# Mutations in a minibinder against ribosome assembly protein YhbY

An asparagine on an exposed strand stood at the centre of the modelled binding site on YhbY, a ribosome assembly protein from Methanobacteriaceae. A 76-residue minibinder paired its fourth strand with that target strand and set its second helix against the neighbouring loops.

Target sequence: MNQASSALTINIGKSGVNDNVIEEIKRQLKSNEIVRLKFAKSIAKNKDDYISNIVSKTKSNLIDVRGHVAIIYKKKS

Starting binder sequence: MTEAEREVLKHLESGDPNLIVIFEGDDFTIILKENKVTVIEDGKIISAGFVDSLEEFLEFFGPWLAEVKYIRRIQQ

This is the structural model for those sequences.
């Protein structure tokens, strides 16, 4: 059963992806393996660039994108 | 502007690193420290983010904020 719709959401605002956001995503991926990234409407047109940056810095994998939400996965170590 | 919205605005404008504002609803808790927001349901973090304005707070967390019943402030 797919649990992505009930997964924790990290909201990303117009300030974009800074170190605080990356560190929070890393922290939640350690606990949850799957995280939903929700982009503010004001930055959603650039979400692909933000997603690429996030997956690179968190060493995670993009598994789905729908609307302003991206789902990322990282296996617990 | 509701009392909860006014509290968010006041907190974000002050930037007090030692203050935690806690918003309680029937089945959720919002924790606001500096500009970090965490929403907890059933003992689990279900949403989080960093906000720079009341407008941004409402975009992400407004539905929860509208259902807040109590507001507490904790000075560290």
């Amino acid at each position: 059963m797919n649990q992505a719709s009930s997964a924790l959401t990290i909201n990303i605002g117009k300030s974009g992806v800074n170190d605080n956001v990356i560190e929070e995503i890393k922290r939640q991926l350690k606990s949850n393996e799957i995280v939903r990234l929700k982009f503010a409407k004001s930055i959603a047109k650039n979400k692909d660039d933000y997603i690429s940056n996030i997956v690179s810095k968190t060493k995670s994998n993009l598994i789905d994108v729908r609307g302003h939400v991206a789902i990322i996965y990282k296996k617990k170590s | 502007m509701t009392e909860a919205e006014r509290e968010v605005l006041k907190h974000l404008e002050s930037g007090d690193p030692n203050l935690i504002v806690i918003f309680e609803g029937d089945d959720f808790t919002i924790i606001l420290k500096e500009n970090k927001v965490t929403v907890i349901e059933d003992g689990k973090i279900i949403s989080a983010g960093f906000v720079d304005s009341l407008e941004e707070f409402l975009e992400f967390f407004g539905p929860w904020l509208a259902e807040v019943k109590y507001i507490r402030r904790i000075q560290q």

All structures and effects were computed, and none was measured experimentally. Each step mutated the parent sequence, meaning the best binder design up to that point.

## 1. K36Y, S47Y, G49L and F60W

Binder K36 formed a salt bridge with target E24, while binder S47 hydrogen-bonded to target N11, which binder G49 grazed. Binder F60 lay against target N11, I12, G13, K38, F39 and A40. With all four mutated, computed binding went down sharply. No reliable pose remained, possibly because the larger side chains crowded the interface.

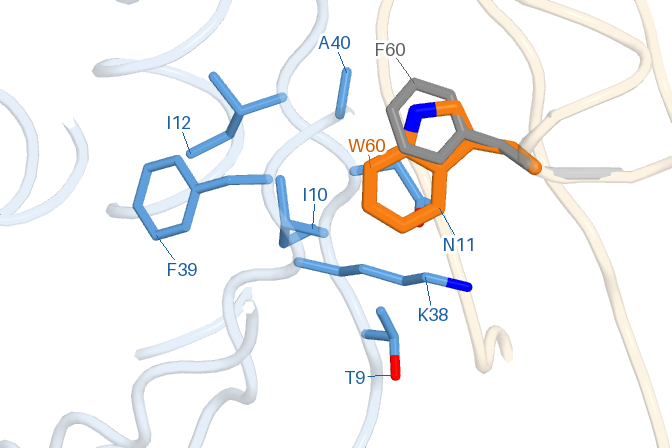
F60W overlaid on the parent pose, with the old side chain gray, the new one orange and target residues, including N11, I12 and K38, blue. Throughout, dashed lines are the polar contacts of just the one model drawn; the description keeps to bonds found in a majority of the models.

## 2. I46V and Q75M

Binder I46 paired its backbone with that of target T9, whereas binder Q75 had no lasting contact. The variant was a better predicted binder and became the parent sequence. V46 kept the backbone hydrogen bond and M75 stayed off the target, so the contacts did not explain the gain.

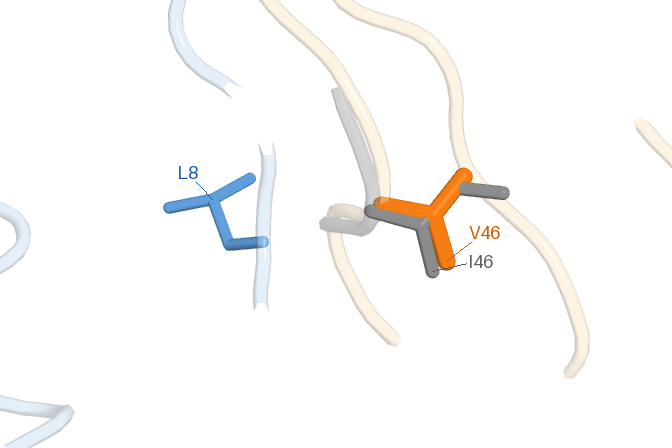
I46V beside target L8.

## 3. F60Y

This mutation added a hydroxyl to the binder ring that rested on target N11 to G13 and K38 to A40. A large predicted loss followed, and the complex could not be modelled with confidence. The patch probably lacked either the room or a hydrogen-bond partner for a buried hydroxyl.

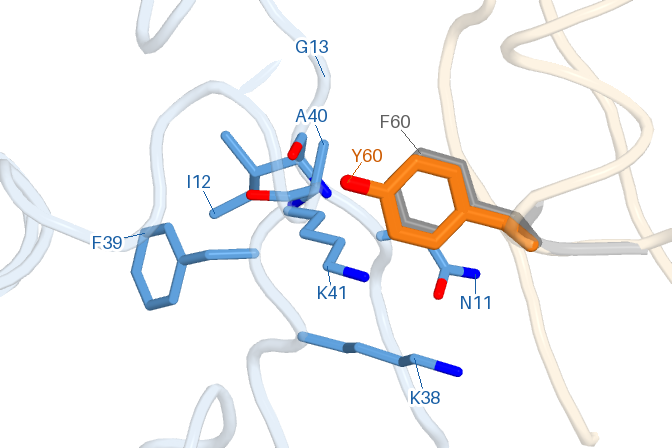
F60Y on the parent pose, near target N11 to G13 and K38 to K41.

## 4. K36L

Leucine replaced the third-strand binder lysine, which paired with target E24 but also sat near the like charge of target R27. The variant came out far behind in the prediction. L36 only brushed target E24, suggesting that the salt bridge mattered in this particular parent sequence.

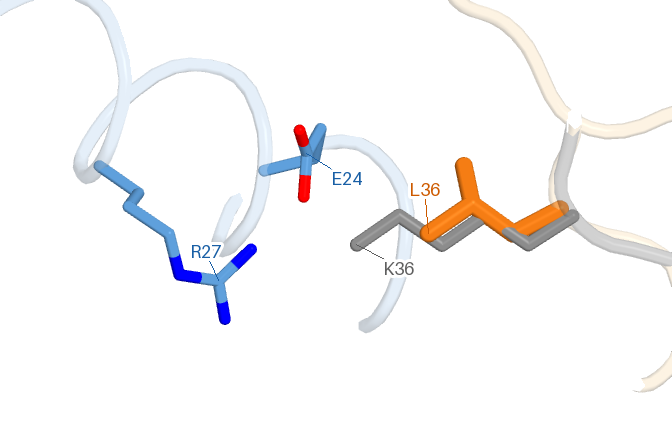
K36L with target E24 and R27.

## 5. S47T and A48H

Binder S47 hydrogen-bonded to target N11, and the backbone of binder A48 paired with target T9 and N11. Mutating both made a much poorer predicted binder, with no dependable pose. The branched threonine or the bulky, polar histidine may have disturbed the strand pairing.

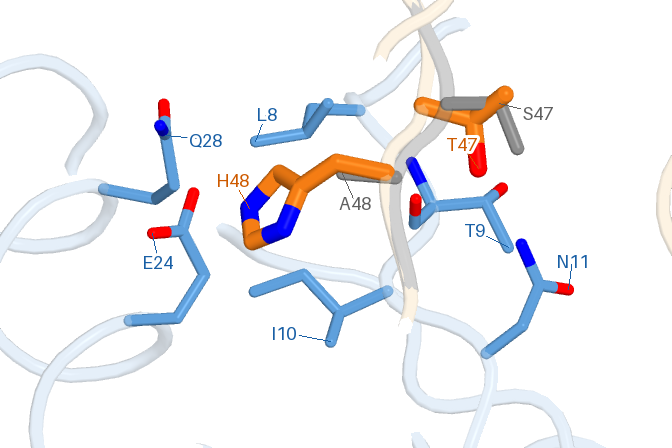
A48H and S47T on the parent pose, near target L8 to N11, E24 and Q28.

## 6. S47D

Aspartate took the place of the binder serine that hydrogen-bonded to target N11. Computed binding went down steeply, and the binder's placement became uncertain. A small, neutral hydroxyl probably suited this spot better than a carboxylate, which is costly to bury and cannot donate a hydrogen bond.

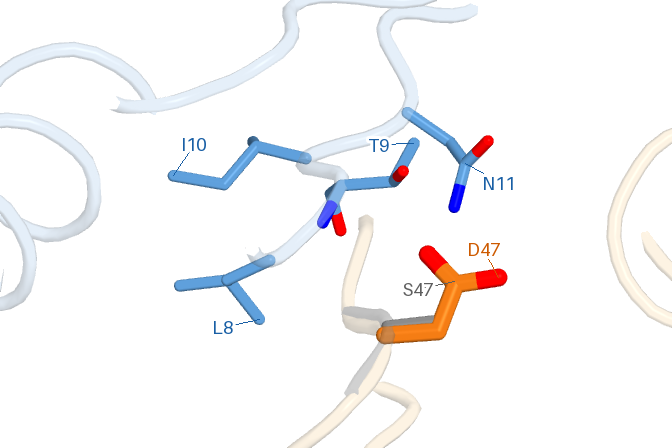
S47D on the parent pose, alongside target L8 to N11.

## 7. L9K and A48L

Binder L9, in the first helix, made no stable contact, and binder A48 held target T9 and N11 through its backbone. The pair of mutations gave a predicted gain and entered the parent sequence.

K9 did not engage the target. L48 preserved the backbone bonds and added packing against target L8, I10, E24 and Q28. Leucine probably filled a space between the target's strand and helix that alanine could not reach, although the two mutations were not tested separately.

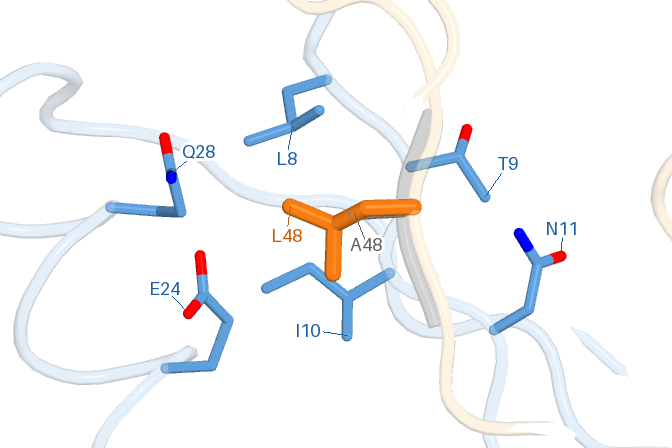
A48L among target L8, I10, N11, E24 and Q28.

## 8. F50N and F60I

In the updated parent sequence, binder F50 covered target N20, V21 and E24, and binder F60 covered target N11 to G13, K38 and A40. Replacing both rings brought a large predicted loss. The binder adopted another pose, in which neither new residue held the target. The flat, nonpolar rings had probably helped fix its orientation.

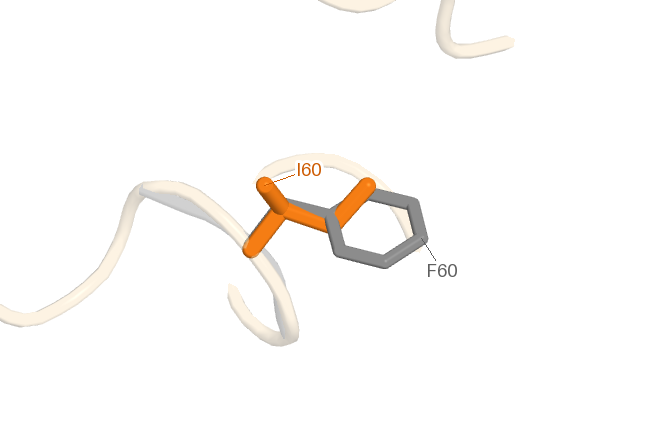
F60I, with the parent binder superimposed on the variant.

## 9. L48A and F61Y

Binder L48 nestled against target L8, I10, E24 and Q28, while binder F61 just reached target N11. The double mutant came out far behind in the prediction.

A48 kept the strand pairing but lost the packing, and Y61 both leaned on and hydrogen-bonded to target N11. Binder S47 also gained a hydrogen bond to the backbone of target T9, and binder F60 regained target F39. These additions apparently did not make up for the missing leucine, though the tyrosine may have carried its own cost.

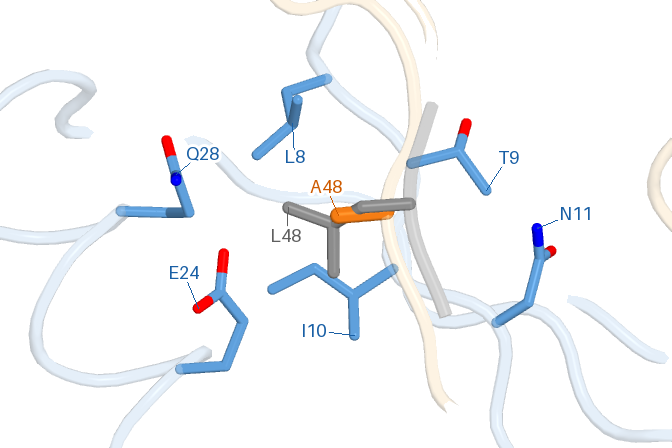
L48A with target L8, I10, N11, E24 and Q28.

## 10. V46I, F50Y, F60A and F61L

Binder V46 paired with target T9, and binder F50 lay on the target helix. Binder F60 spanned the target patch around G13 and A40, with binder F61 skimming target N11. The combined mutations produced a much poorer predicted binder that lacked a trustworthy pose. Removal of the F60 ring was a plausible contributor, but its effect was not isolated.

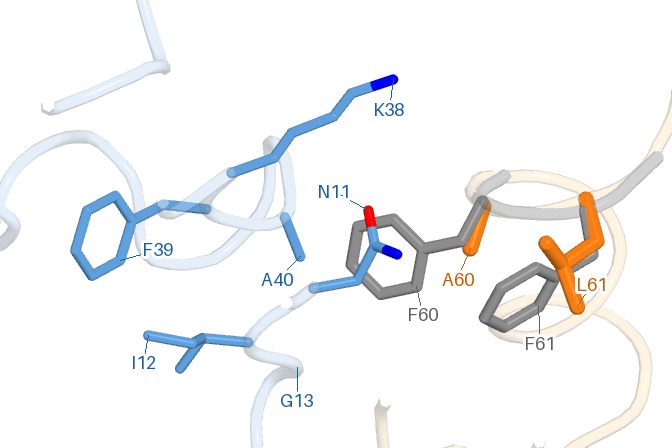
F60A and F61L on the parent pose, near target N11 to G13 and K38 to A40.

## 11. E59Q

Binder E59, in the second helix, rested on target A40 and hydrogen-bonded to the backbone of target K41. With glutamine there, computed binding went down markedly, and no well-defined complex emerged. Because the two side chains are similar in size, the charge or the stronger hydrogen-bond acceptance of glutamate probably mattered.

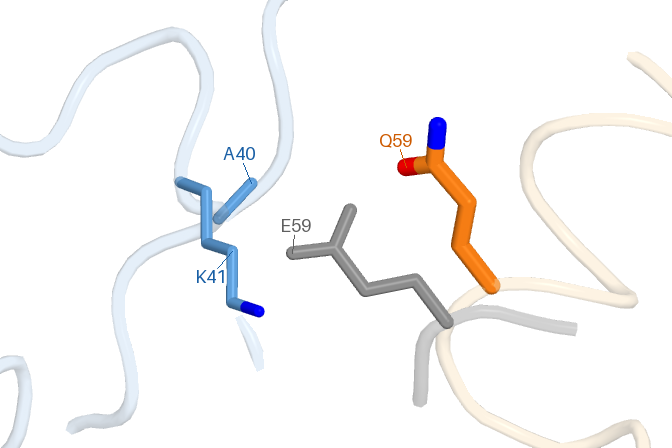
E59Q next to target A40 and K41.

## 12. K36W, I45L, F60Q and F61S

Binder K36 and I45 contacted target E24 and L8, respectively, and binder F60 and F61 met the target surface around N11. The four mutations caused a large predicted loss and left the pose unresolved. Exchanging adjacent aromatic residues for polar ones may have weakened the nonpolar face of the binder helix.

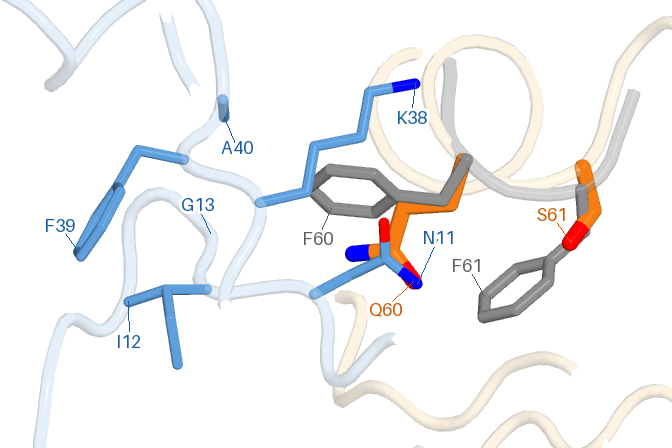
F60Q and F61S with target N11 to G13 and K38 to A40.

## 13. V46F and F60K

Binder V46 shared a backbone hydrogen bond with target T9, and binder F60 sat by target G13 and A40. This variant was a far poorer predicted binder. It docked differently, with neither F46 nor K60 in sustained contact. A charge at the former ring site was probably unfavorable, and the bulkier strand residue may also have interfered.

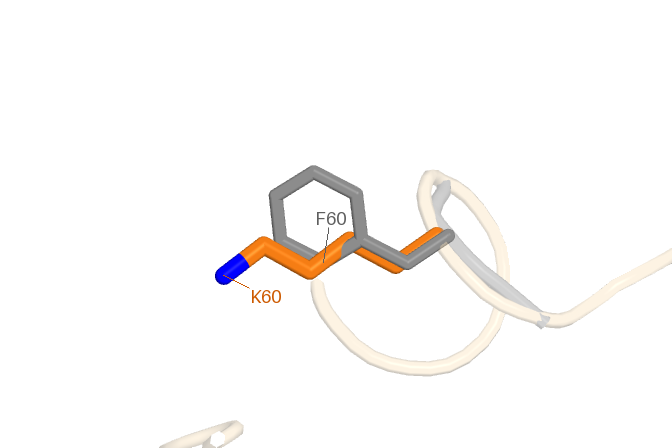
F60K, shown with the parent and variant binders superimposed.

## 14. F50Y and E56Y

Binder F50 touched target N20, V21 and E24, while binder E56 lay against target G13 and hydrogen-bonded to the backbone of target K14. The two tyrosines put the design far behind in the prediction, without a reliable pose. Either an extra hydroxyl against the target helix or the loss of the carboxylate could have been responsible.

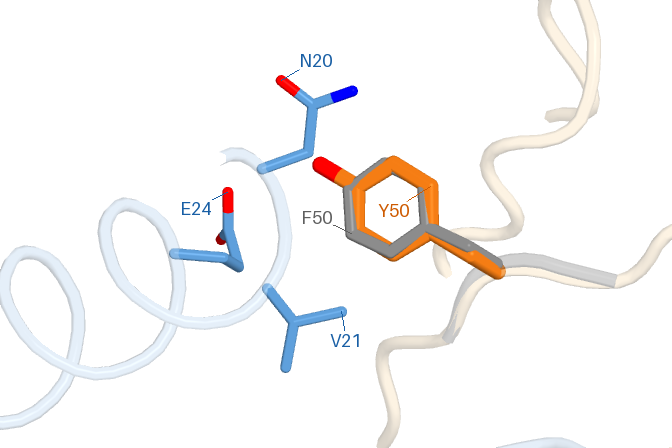
F50Y on the parent pose, facing target N20, V21 and E24.

## 15. L48E, F50Y, D52L and F61R

Binder L48 and F50 both reached the target helix, binder D52 hydrogen-bonded to target S15, and binder F61 grazed target N11. Computed binding went down by a wide margin. In the altered pose, Y50 lightly touched target D64 and R66, and the other new residues made no lasting contact. Charges at formerly nonpolar positions may have made the original arrangement too costly.

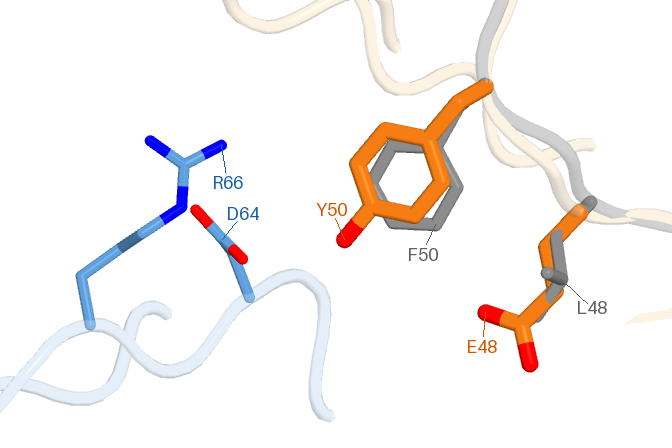
L48E and F50Y near target D64 and R66, with the parent binder superimposed on the variant.

## 16. E56Y and F60S

Binder E56 engaged target G13 and K14, next to the target patch occupied by binder F60. The result of mutating both was a large predicted loss. No pose could be assigned with confidence, perhaps because the binder helix had given up both a carboxylate and an aromatic anchor.

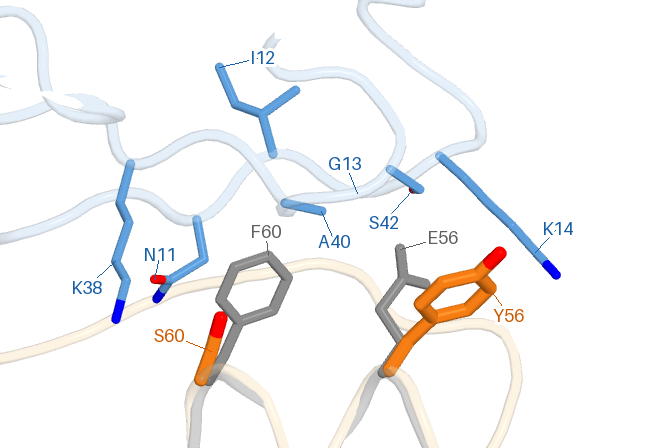
F60S and E56Y on the parent pose, near target N11 to K14, K38 and A40.

## 17. P17E

Glutamate replaced a proline in a binder loop that had no persistent contact with the target. Computed binding went up, and the mutation joined the parent sequence. E17 made no persistent contact either, leaving the gain unexplained by the interface. A change in loop geometry or overall charge may have contributed.

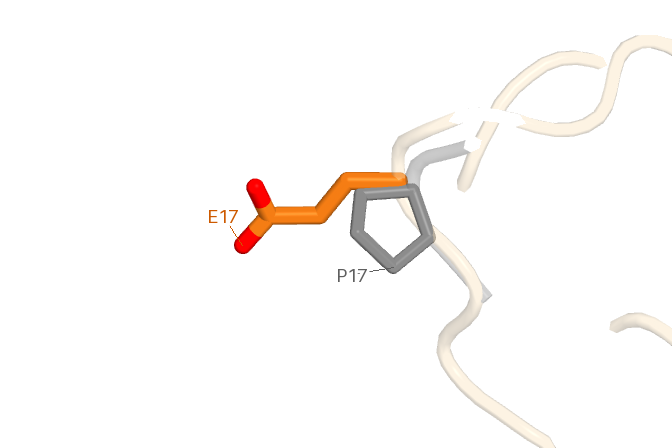
P17E, with no target residue near enough to be drawn.

## 18. K9L, K36L, I45L and P63D

Binder K36 formed its salt bridge with target E24, binder I45 leaned on target L8, and binder K9 and P63 had no stable contacts. The variant came out ahead in the prediction and became the parent sequence.

L45 still met target L8, while binder L9, L36 and D63 did not engage the target, so no new contact accounted for the gain. K36L alone had caused a large predicted loss in step 4. The packing since acquired by binder L48 may have made the salt bridge dispensable, or the accompanying mutations may have offset its removal.

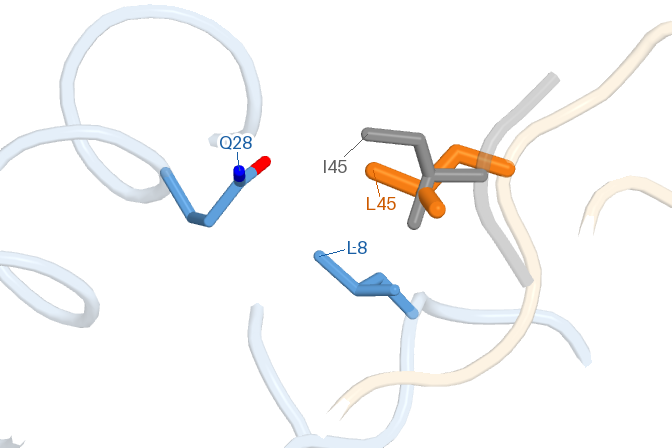
I45L with target L8 and Q28.

## The resulting design and the target's preferences

The design from step 18 was the best overall and a far better predicted binder than the starting sequence. It carried P17E, K36L, I45L, I46V, A48L and P63D, with position 9 restored to leucine.

Final binder sequence: MTEAEREVLKHLESGDENLIVIFEGDDFTIILKENLVTVIEDGKLVSLGFVDSLEEFLEFFGDWLAEVKYIRRIMQ

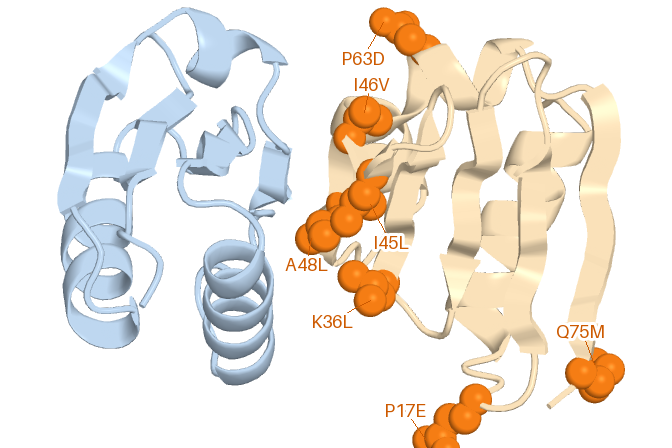
The final complex, with the target pale blue, the binder pale orange and side chains that differ from the start shown as orange spheres.

The predictions favored a confidently modelled interface built on strand pairing, in which the backbones of binder positions 46 and 48 bonded to target T9 and N11. Along that binder strand, they favored an aliphatic residue at 45 against target L8, a small serine at 47 for target N11, and leucine at 48 reaching target L8, I10, E24 and Q28.

On either side, the favored design kept binder F50 against the target helix and binder F60 on the target patch around G13 and A40. Acidic binder residues D52, E56 and E59 hydrogen-bonded to target S15 and the backbones of target K14 and K41, respectively. Single mutations directly supported keeping binder S47, E59 and F60, whereas the evidence for the other positions came from combined changes.

The predictions argued against aspartate at binder position 47, glutamine at 59 and even an added hydroxyl at 60, where every variant lacking phenylalanine fell far behind. Variants with polar or charged groups at 48 or 50 also fared poorly, though always alongside other mutations. The salt bridge from position 36 could be given up in one setting, but every favored design retained the strand pairing, both phenylalanine anchors and the acidic hydrogen-bond partners.